# Reading a nanobody interface on Glycine cleavage system H protein

An exposed tryptophan stands out on this face of the target, Glycine cleavage system H protein. Large, flat and mostly nonpolar, it offers a binder a natural place to bury greasy side chains. Everything here, structures and outcomes alike, is computed; nothing has been measured in a laboratory.

Target sequence: MNPSEFKYSEEHEWVNAENNGEVIVGITDFAADTLGDVVFVELPDVGTEVKQFAKFGEIESVKAVSDLFSPISGTIVKQNENLVSEPELVNQDAYGNGWLITISPKDLTELDTLMSSTDYTKFTESQTH

Starting nanobody: QVQLQESGGGLVQAGGSLRLSCAASRSIAVILSMNWYRQPPGMQRELVATINSAGRTNYADSVKGRFTISRDRARNTVYLQMNSLKPEDTGVYYCNALAFLLGDSDDYDYWGQGTQVTVSS

Backbone model:
């Protein structure tokens, strides 16, 4: 179930923007299930600037390597250091302990371009028919 | 700061039940998950149960079917219902939260002080 308070990209990243100074980013259960068992996550250094929908990192599973795309423009504030030793957290808890980065956003209005949980659910259903 | 306070520990006979509670402060922090860990005597701390913002739960194999994590969003409180307790469940139980505060705090991993659970045979 996709959290109703999050926003979602077509690249299957979620954004929690409940904290008005810093947004939290991860990948969805759908993306994690599609990838399979995650074995490596490469995240950018704190202080890196990213642009909306640009690559910020990589995620590797037993099946594939996939790029990670930022859902919002801004500056990386935190990265999940636990994923170095426990990358499987992405599969086990995609919306919690499997979080990836936090971003200090340049322009919060970029959130208006992202999908609601309802729209994202419809989007993923169209991908799996 | 997020402050976590556990309660509900104690001494119980094998086969009995306990319910642990953990209240998080009502700060403006975003809480992505609430977790229960335990540290058995002389052993490393281990994850017991987690509940995330979507309400998805996960359990250690050793407690599946006996323990239930639940959450009261209105009270910022997480519970661990522990049934069919065994002596092997003895340990200090810690509440843990993944929480993000406003401002420049680098911390995101908050721990309570722990509550002792002792299961006698």
């Amino acid at each position: 179930m996709n959290p109703s308070e999050f926003k979602y990209s077509e690249e299957h990243e979620w954004v929690n923007a409940e904290n008005n100074g810093e947004v939290i980013v991860g990948i969805t259960d759908f993306a994690a299930d599609t990838l399979g068992d995650v074995v490596f996550v490469e995240l950018p250094d704190v202080g890196t600037e990213v642009k909306q929908f640009a690559k910020f990192g990589e995620i590797e599973s037993v099946k594939a390597v996939s790029d990670l795309f930022s859902p919002i423009s801004g500056t990386i504030v935190k990265q999940n250091e636990n994923l170095v030793s426990e990358p499987e957290l992405v599969n086990q808890d995609a919306y919690g302990n499997g979080w990836l980065i936090t971003i200090s956003p340049k322009d919060l209005t970029e959130l208006d371009t992202l999908m609601s949980s309802t729209d994202y659910t419809k989007f993923t259903e169209s991908q799996t028919h | 700061q997020v402050q976590l306070q556990e309660s509900g520990g104690g001494l119980v006979q094998a086969g009995g039940s306990l319910r642990l509670s953990c209240a998080a402060s009502r700060s403006i922090a975003v809480i992505l998950s609430m977790n229960w860990y335990r540290q058995p005597p002389g052993m490393q701390r281990e994850l017991v149960a987690t509940i995330n913002s979507a309400g998805r739960t996960n359990y250690a194999d050793s407690v599946k079917g006996r323990f239930t994590i639940s959450r009261d969003r209105a009270r910022n409180t997480v519970y661990l219902q522990m049934n069919s307790l065994k002596p092997e469940d003895t340990g200090v139980y810690y509440c843990n939260a993944l929480a993000f505060l406003l401002g420049d705090s680098d911390d995101y991993d908050y721990w309570g002080q722990g509550t002792q659970v002792t299961v006698s045979s």

Residues are numbered sequentially along each chain shown. The tryptophan is the target's W99. In the starting model, the binder's L32 (CDR1) and L98, F100 and Y108 (CDR3) all pack against it, and F100 also reaches the target's I24, K78 and T102. Polar contacts surround this patch: the binder's S33 and N35 hydrogen-bond to the target's N97, N52 to D93, and R56 forms a salt bridge with D29. This design is the first incumbent, and each variant is compared with the incumbent of its moment.

## 1. R56N

What happens when R56 in CDR2 becomes asparagine? The variant is predicted to be strongly deleterious, and the incumbent stays. R56 pairs with the target's D29 through a salt bridge. Asparagine has no charge, so losing that attraction probably contributes. The model finds no reliable placement for the variant, so no new contacts can be read.

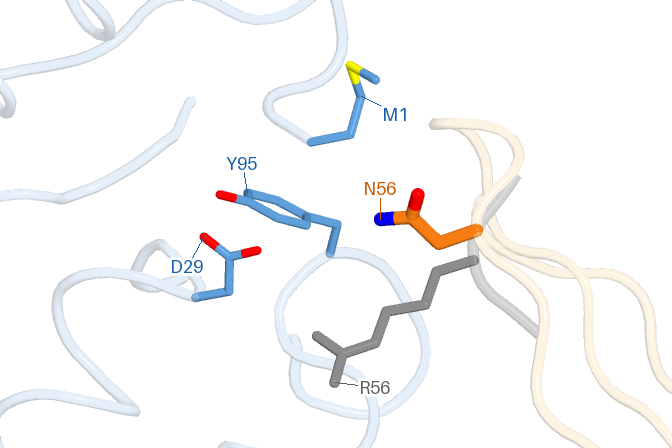
R56N in close-up, with the old side chain in gray, the new one in orange and the target's M1, D29 and Y95 in blue. Dashes in these pictures mark polar contacts in a single prediction; the description keeps to bonds found in a majority of the models.

## 2. L101N, S105D and D106Y

Can three CDR3 substitutions be made together? Computed binding goes down, and the incumbent is kept. Before, the backbones of L101 and S105 hydrogen-bond to the target's N19 and K78. In the variant the binder sits differently: N101 has no steady contact, the backbone of D105 bonds to K122, and Y106 only grazes K122. The shifted pose probably matters, but no single substitution can be blamed.

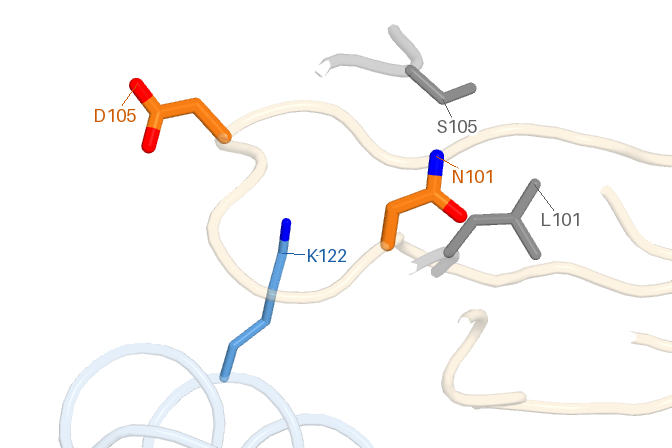
L101N and S105D, with the old binder laid onto the new pose and the target's K122 shown.

## 3. F100M and L101I

Would methionine at 100 and isoleucine at 101 serve CDR3 as well? The predicted effect is strongly negative, so neither is carried forward. F100 packs on the target's I24, K78, W99 and T102, while the backbone of L101 bonds to N19. Methionine is still nonpolar but lacks an aromatic ring, which may weaken the packing. The pose is too uncertain to show more, and the pair is not separated.

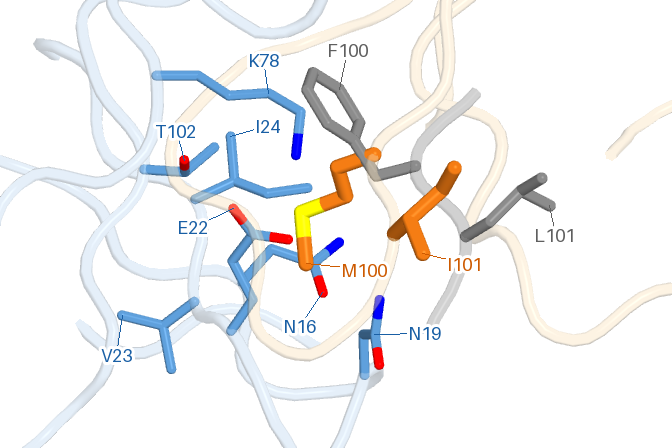
F100M and L101I, with the variant laid onto the earlier design's pose, near the target's N16, N19, E22, V23, I24, K78 and T102.

## 4. L32M

Is one nonpolar side chain as good as another at L32 in CDR1? L32M is expected to hurt, and the incumbent remains. Leucine packs on the target's I24 and W99; methionine keeps I24 but trades W99 for W14. The L101 backbone bond to N19 also disappears. Similar greasiness evidently isn't enough here, perhaps because the longer, more flexible chain settles differently.

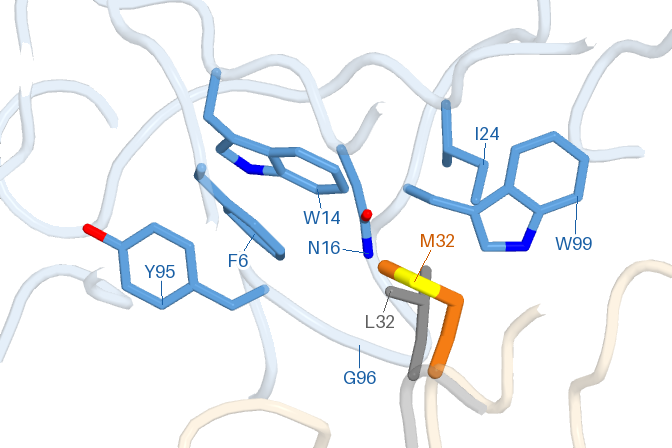
L32M beside the target's F6, W14, N16, I24, Y95, G96 and W99.

## 5. N35D

What if N35 in CDR1 becomes aspartate, a side chain of nearly the same size? The change is predicted to be very harmful, and N35 stays. Asparagine hydrogen-bonds to the target's N97. Aspartate brings a negative charge in place of a neutral amide, a likely source of trouble. With no dependable pose, the fate of that bond is unknown.

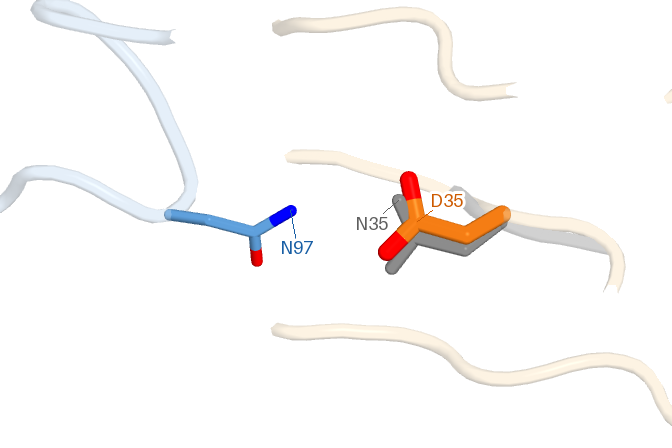
N35D, with the variant laid onto the earlier design's pose, next to the target's N97.

## 6. I28E and Y108L

How does the design respond to glutamate at 28 in CDR1 and leucine at 108 in CDR3? Together they are predicted to be beneficial, and both enter the new incumbent. L108 still packs on the target's K78 and W99, as a nonpolar side chain plausibly can. E28, like I28 before it, makes no steady contact.

Elsewhere the exchange is mixed. S53 now packs on F6, A54 on Y95, and R73 forms a salt bridge with E5. In return, the bonds from S33 and N35 to N97 are lost, as is L98's contact with W99. Credit can't be divided between the two substitutions.

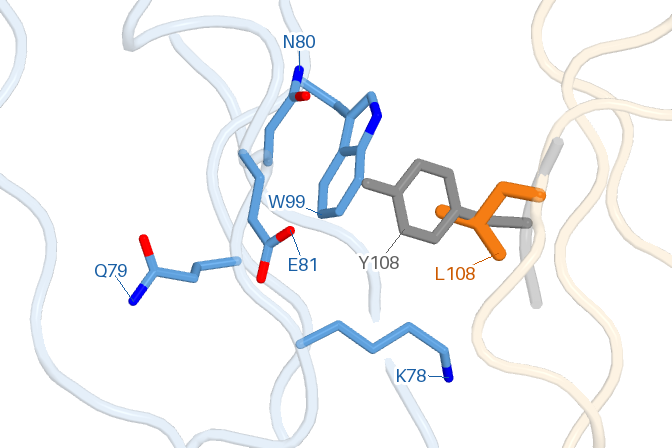
Y108L near the target's K78, Q79, N80, E81 and W99.

## 7. A54L, L98Y and L102F

Does more bulk in CDR2 and CDR3 buy more contact? Computed binding goes down sharply, and the incumbent is unchanged. A54 is packed on the target's P3 and Y95, L98 on G96 and N97, and L102 lightly brushes N19 to E22. Larger side chains at the close-packed positions 54 and 98 may crowd the target. The variant has no trustworthy pose, and the three effects remain tangled.

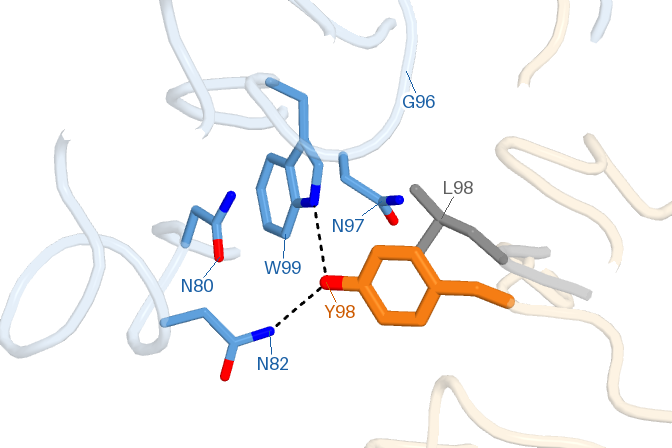
L98Y near the target's N80, N82, G96, N97 and W99.

## 8. S53F, A54P and F100W

Could phenylalanine at 53, proline at 54 and tryptophan at 100 strengthen the nonpolar contacts? The set is predicted to be severely deleterious, and none of it is kept. S53 touches the target's P3 and F6, A54 touches P3 and Y95, and F100 packs on I24, W99 and T102. Tryptophan keeps an aromatic surface but is larger than phenylalanine, so size is one possible problem. The model gives no firm pose to test that idea.

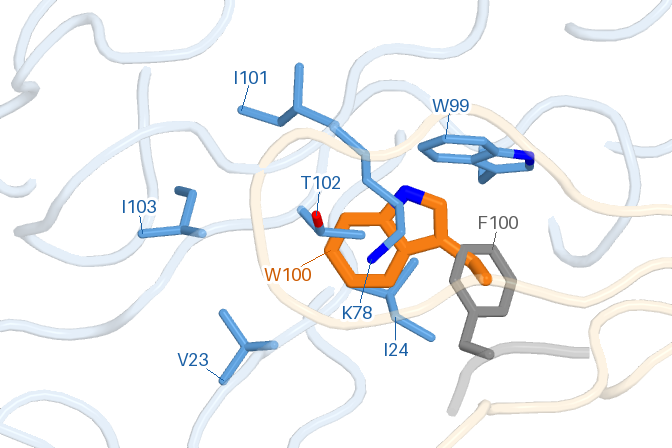
F100W, with the variant laid onto the earlier design's pose, near the target's V23, I24, K78, W99, I101, T102 and I103.

## 9. R56N, S105T and L108Y

What if asparagine is placed at 56 again, now alongside threonine at 105 and tyrosine at 108? The combination is predicted to be helpful and becomes the incumbent. The R56 salt bridge with D29 gives way to a hydrogen bond from the N56 side chain to the backbone of the target's M1. Y108 keeps W99 and bonds to the backbone of E81, while T105 still only grazes K78.

S33 now bonds to D93, and both N35 and T50 bond to N97. Some packing is lost: V30 on I24, L32 on W99 and S53 on F6. The added polar contacts may outweigh this. R56N failed alone in the starting design, so its effect appears to depend on its surroundings.

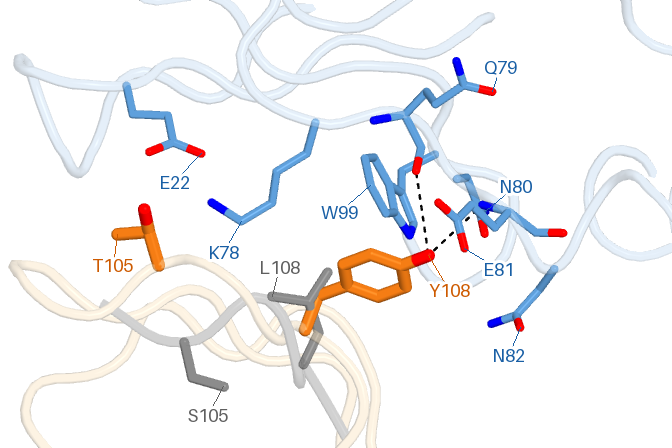
S105T and L108Y near the target's E22, K78, Q79, N80, E81, N82 and W99.

## 10. A54P, N56H and F100Y

Will proline at 54, histidine at 56 and tyrosine at 100 be tolerated? They are expected to hurt badly, and the incumbent stands. A54 packs on the target's P3, N56 bonds to the backbone of M1, and F100 packs on I24, K78, W99 and T102. Tyrosine resembles phenylalanine but adds a polar hydroxyl, which may sit poorly in a largely nonpolar contact. No clear pose emerges, and the substitutions aren't isolated.

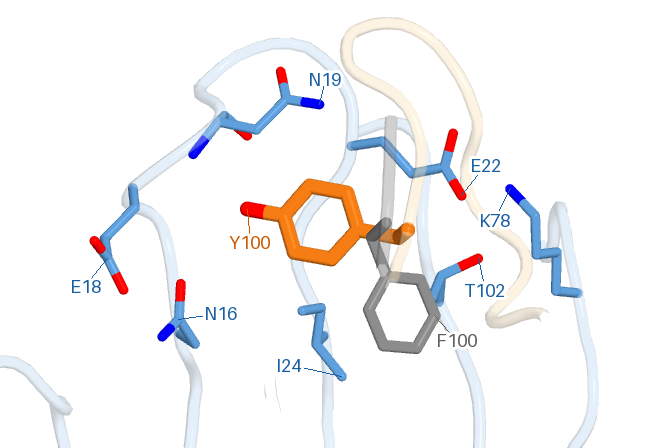
F100Y, with the variant laid onto the earlier design's pose, near the target's N16, E18, N19, E22, I24, K78 and T102.

## 11. A54S, L98W and F100S

Can CDR3 shift its bulk from position 100 to 98, with serine at 54? The predicted effect is strongly negative, and all three substitutions are dropped. L98 packs on the target's G96 and W99, A54 on P3, and F100 on I24, K78, W99 and T102. Serine at 100 is small and polar, so it probably gives up much of that nonpolar contact. The variant's placement is unreliable, and the blame is shared.

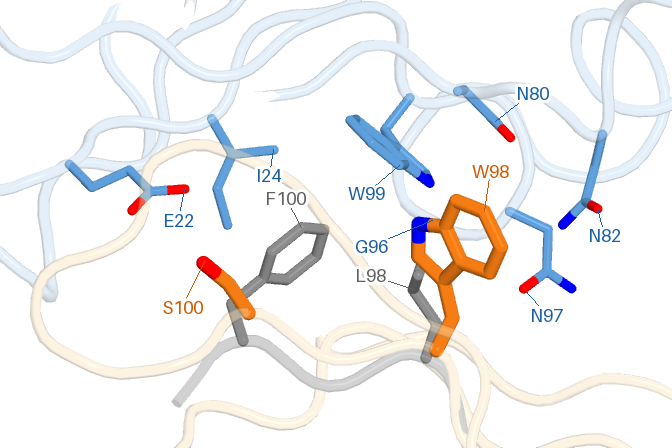
L98W and F100S, with the variant laid onto the earlier design's pose, near the target's E22, I24, N80, N82, G96, N97 and W99.

## 12. L102F, Y108L and D109H

What do phenylalanine at 102, leucine at 108 and histidine at 109 do together? Computed binding goes up, and all three join the incumbent. F102 packs on the target's N19, which L102 barely met; its larger nonpolar surface plausibly helps. L108 regains K78 and keeps W99, but the bond to E81's backbone goes. H109 only skims N82 and N97, where D109 had bonded to N82.

A54 also gains M1 and L98 gains N97, while N52 loses its bond to D93 and F100 its contact with K78. The gain belongs to the set, not to any one member.

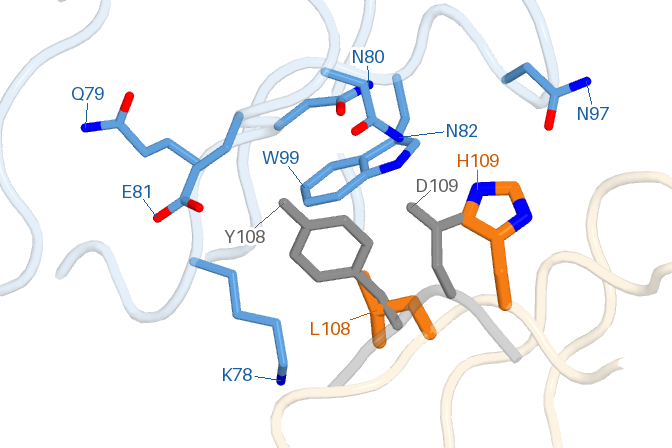
Y108L and D109H near the target's K78, Q79, N80, E81, N82, N97 and W99.

## 13. N58H, F100D and D104Q

How do histidine at 58, aspartate at 100 and glutamine at 104 fare? The trio is predicted to be highly deleterious, leaving the incumbent in place. N58 packs on the target's Q92, F100 on I24, W99 and T102, and D104 has no steady contact. A negative charge at 100 is a poor match for that nonpolar patch and a likely contributor. The pose can't be trusted, and no substitution is tested alone.

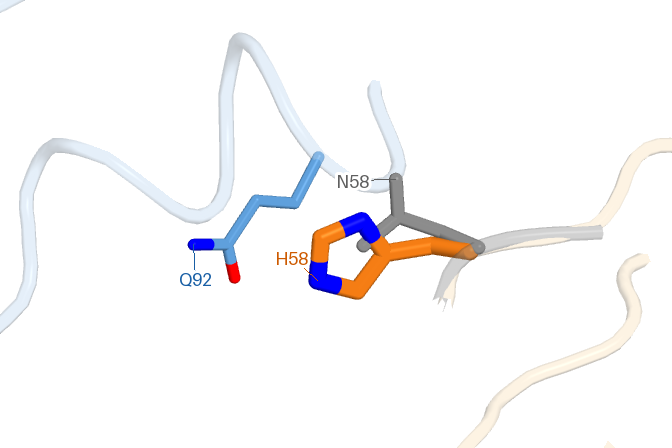
N58H, with the variant laid onto the earlier design's pose, beside the target's Q92.

## 14. L101T

Does it matter if L101 in CDR3 becomes threonine? The substitution is predicted to be beneficial, and T101 is carried forward. Neither leucine nor threonine makes a steady contact with the target in this context. The contacts therefore don't explain the gain, although the substitution itself is isolated.

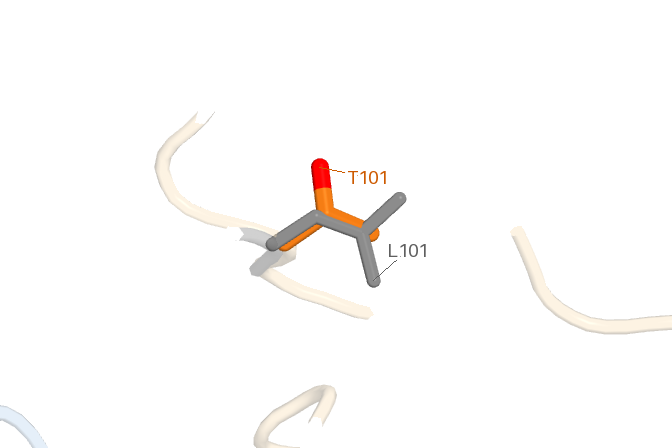
L101T, with no target residue close enough to be drawn.

## 15. V30K, S53W and A54V

Can lysine at 30, tryptophan at 53 and valine at 54 improve CDR1 and CDR2? They are predicted to be very harmful together, and the incumbent holds. V30 packs on the target's E18, S53 hydrogen-bonds to E5, and A54 packs on M1 and P3. Lysine's charge is opposite to E18's, so simple charge doesn't account for the loss. Replacing small, polar S53 with bulky tryptophan may contribute, but the pose is too unsure to tell.

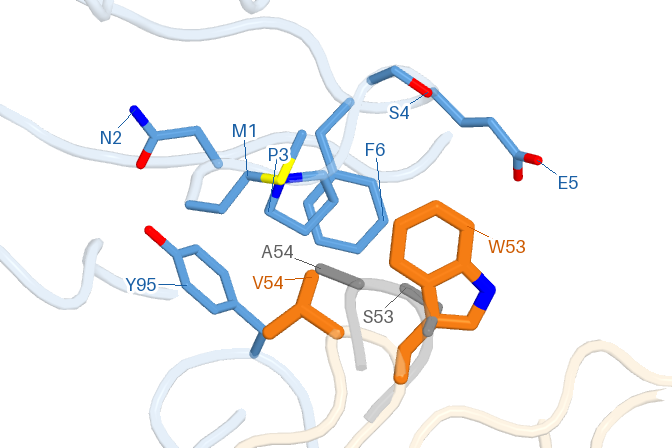
S53W and A54V near the target's M1, N2, P3, S4, E5, F6 and Y95.

## The final design

The overall best is the variant that introduced L101T. Relative to the start it carries I28E, R56N, L101T, L102F, S105T, Y108L and D109H, and its predicted improvement is large.

Final nanobody: QVQLQESGGGLVQAGGSLRLSCAASRSEAVILSMNWYRQPPGMQRELVATINSAGNTNYADSVKGRFTISRDRARNTVYLQMNSLKPEDTGVYYCNALAFTFGDTDDLHYWGQGTQVTVSS

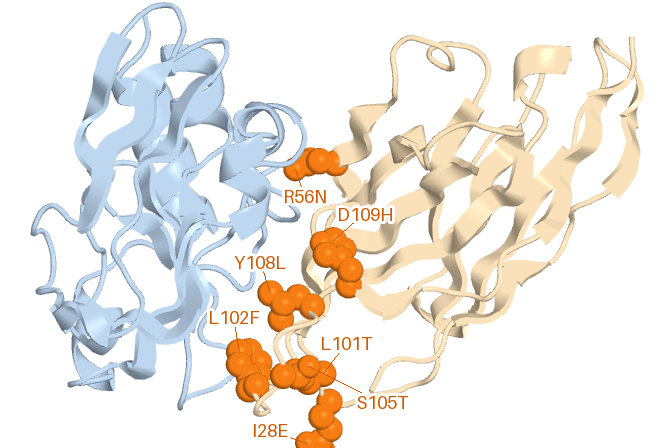
The whole final complex, with the target in pale blue, the binder in pale orange and the side chains that differ from the start as orange spheres.

## What this target wants from a binder

The predictions favor a nonpolar CDR3 core around the target's W99 and I24. F100 is its center: methionine, tryptophan, tyrosine, serine and aspartate all appear in strongly harmful variants, though always with other substitutions. Keeping phenylalanine is the cautious choice. Leucine at 98 also looks worth keeping, since tyrosine and tryptophan appear only in failed sets. At 108, both leucine and tyrosine occur in improved designs, so either can work in the right company. Phenylalanine at 102 packs on N19, E22 and I24 in the final model, but it also appears in a failed set, so its value depends on context.

Around that core, the predictions favor small or neutral polar side chains. N35 bonds to the target's N97, and aspartate there is harmful on its own. S33 bonds to D93, T50 to N97 and S53 to E5. A54 fits against M1 and P3; every replacement tried there came in a failing combination, so small alanine is the safer option. L32 is best left as leucine, because methionine alone hurts.

Two lessons carry a warning. Asparagine at 56 is harmful in the starting design yet present in the best one, so a substitution's predicted value can change with its background. And L101T helps without touching the target, a reminder that contacts don't account for every predicted gain. What to avoid is clearer: charge at 35, and, with less certainty, polar or charged replacements at 100 and added bulk at 53, 54 or 98.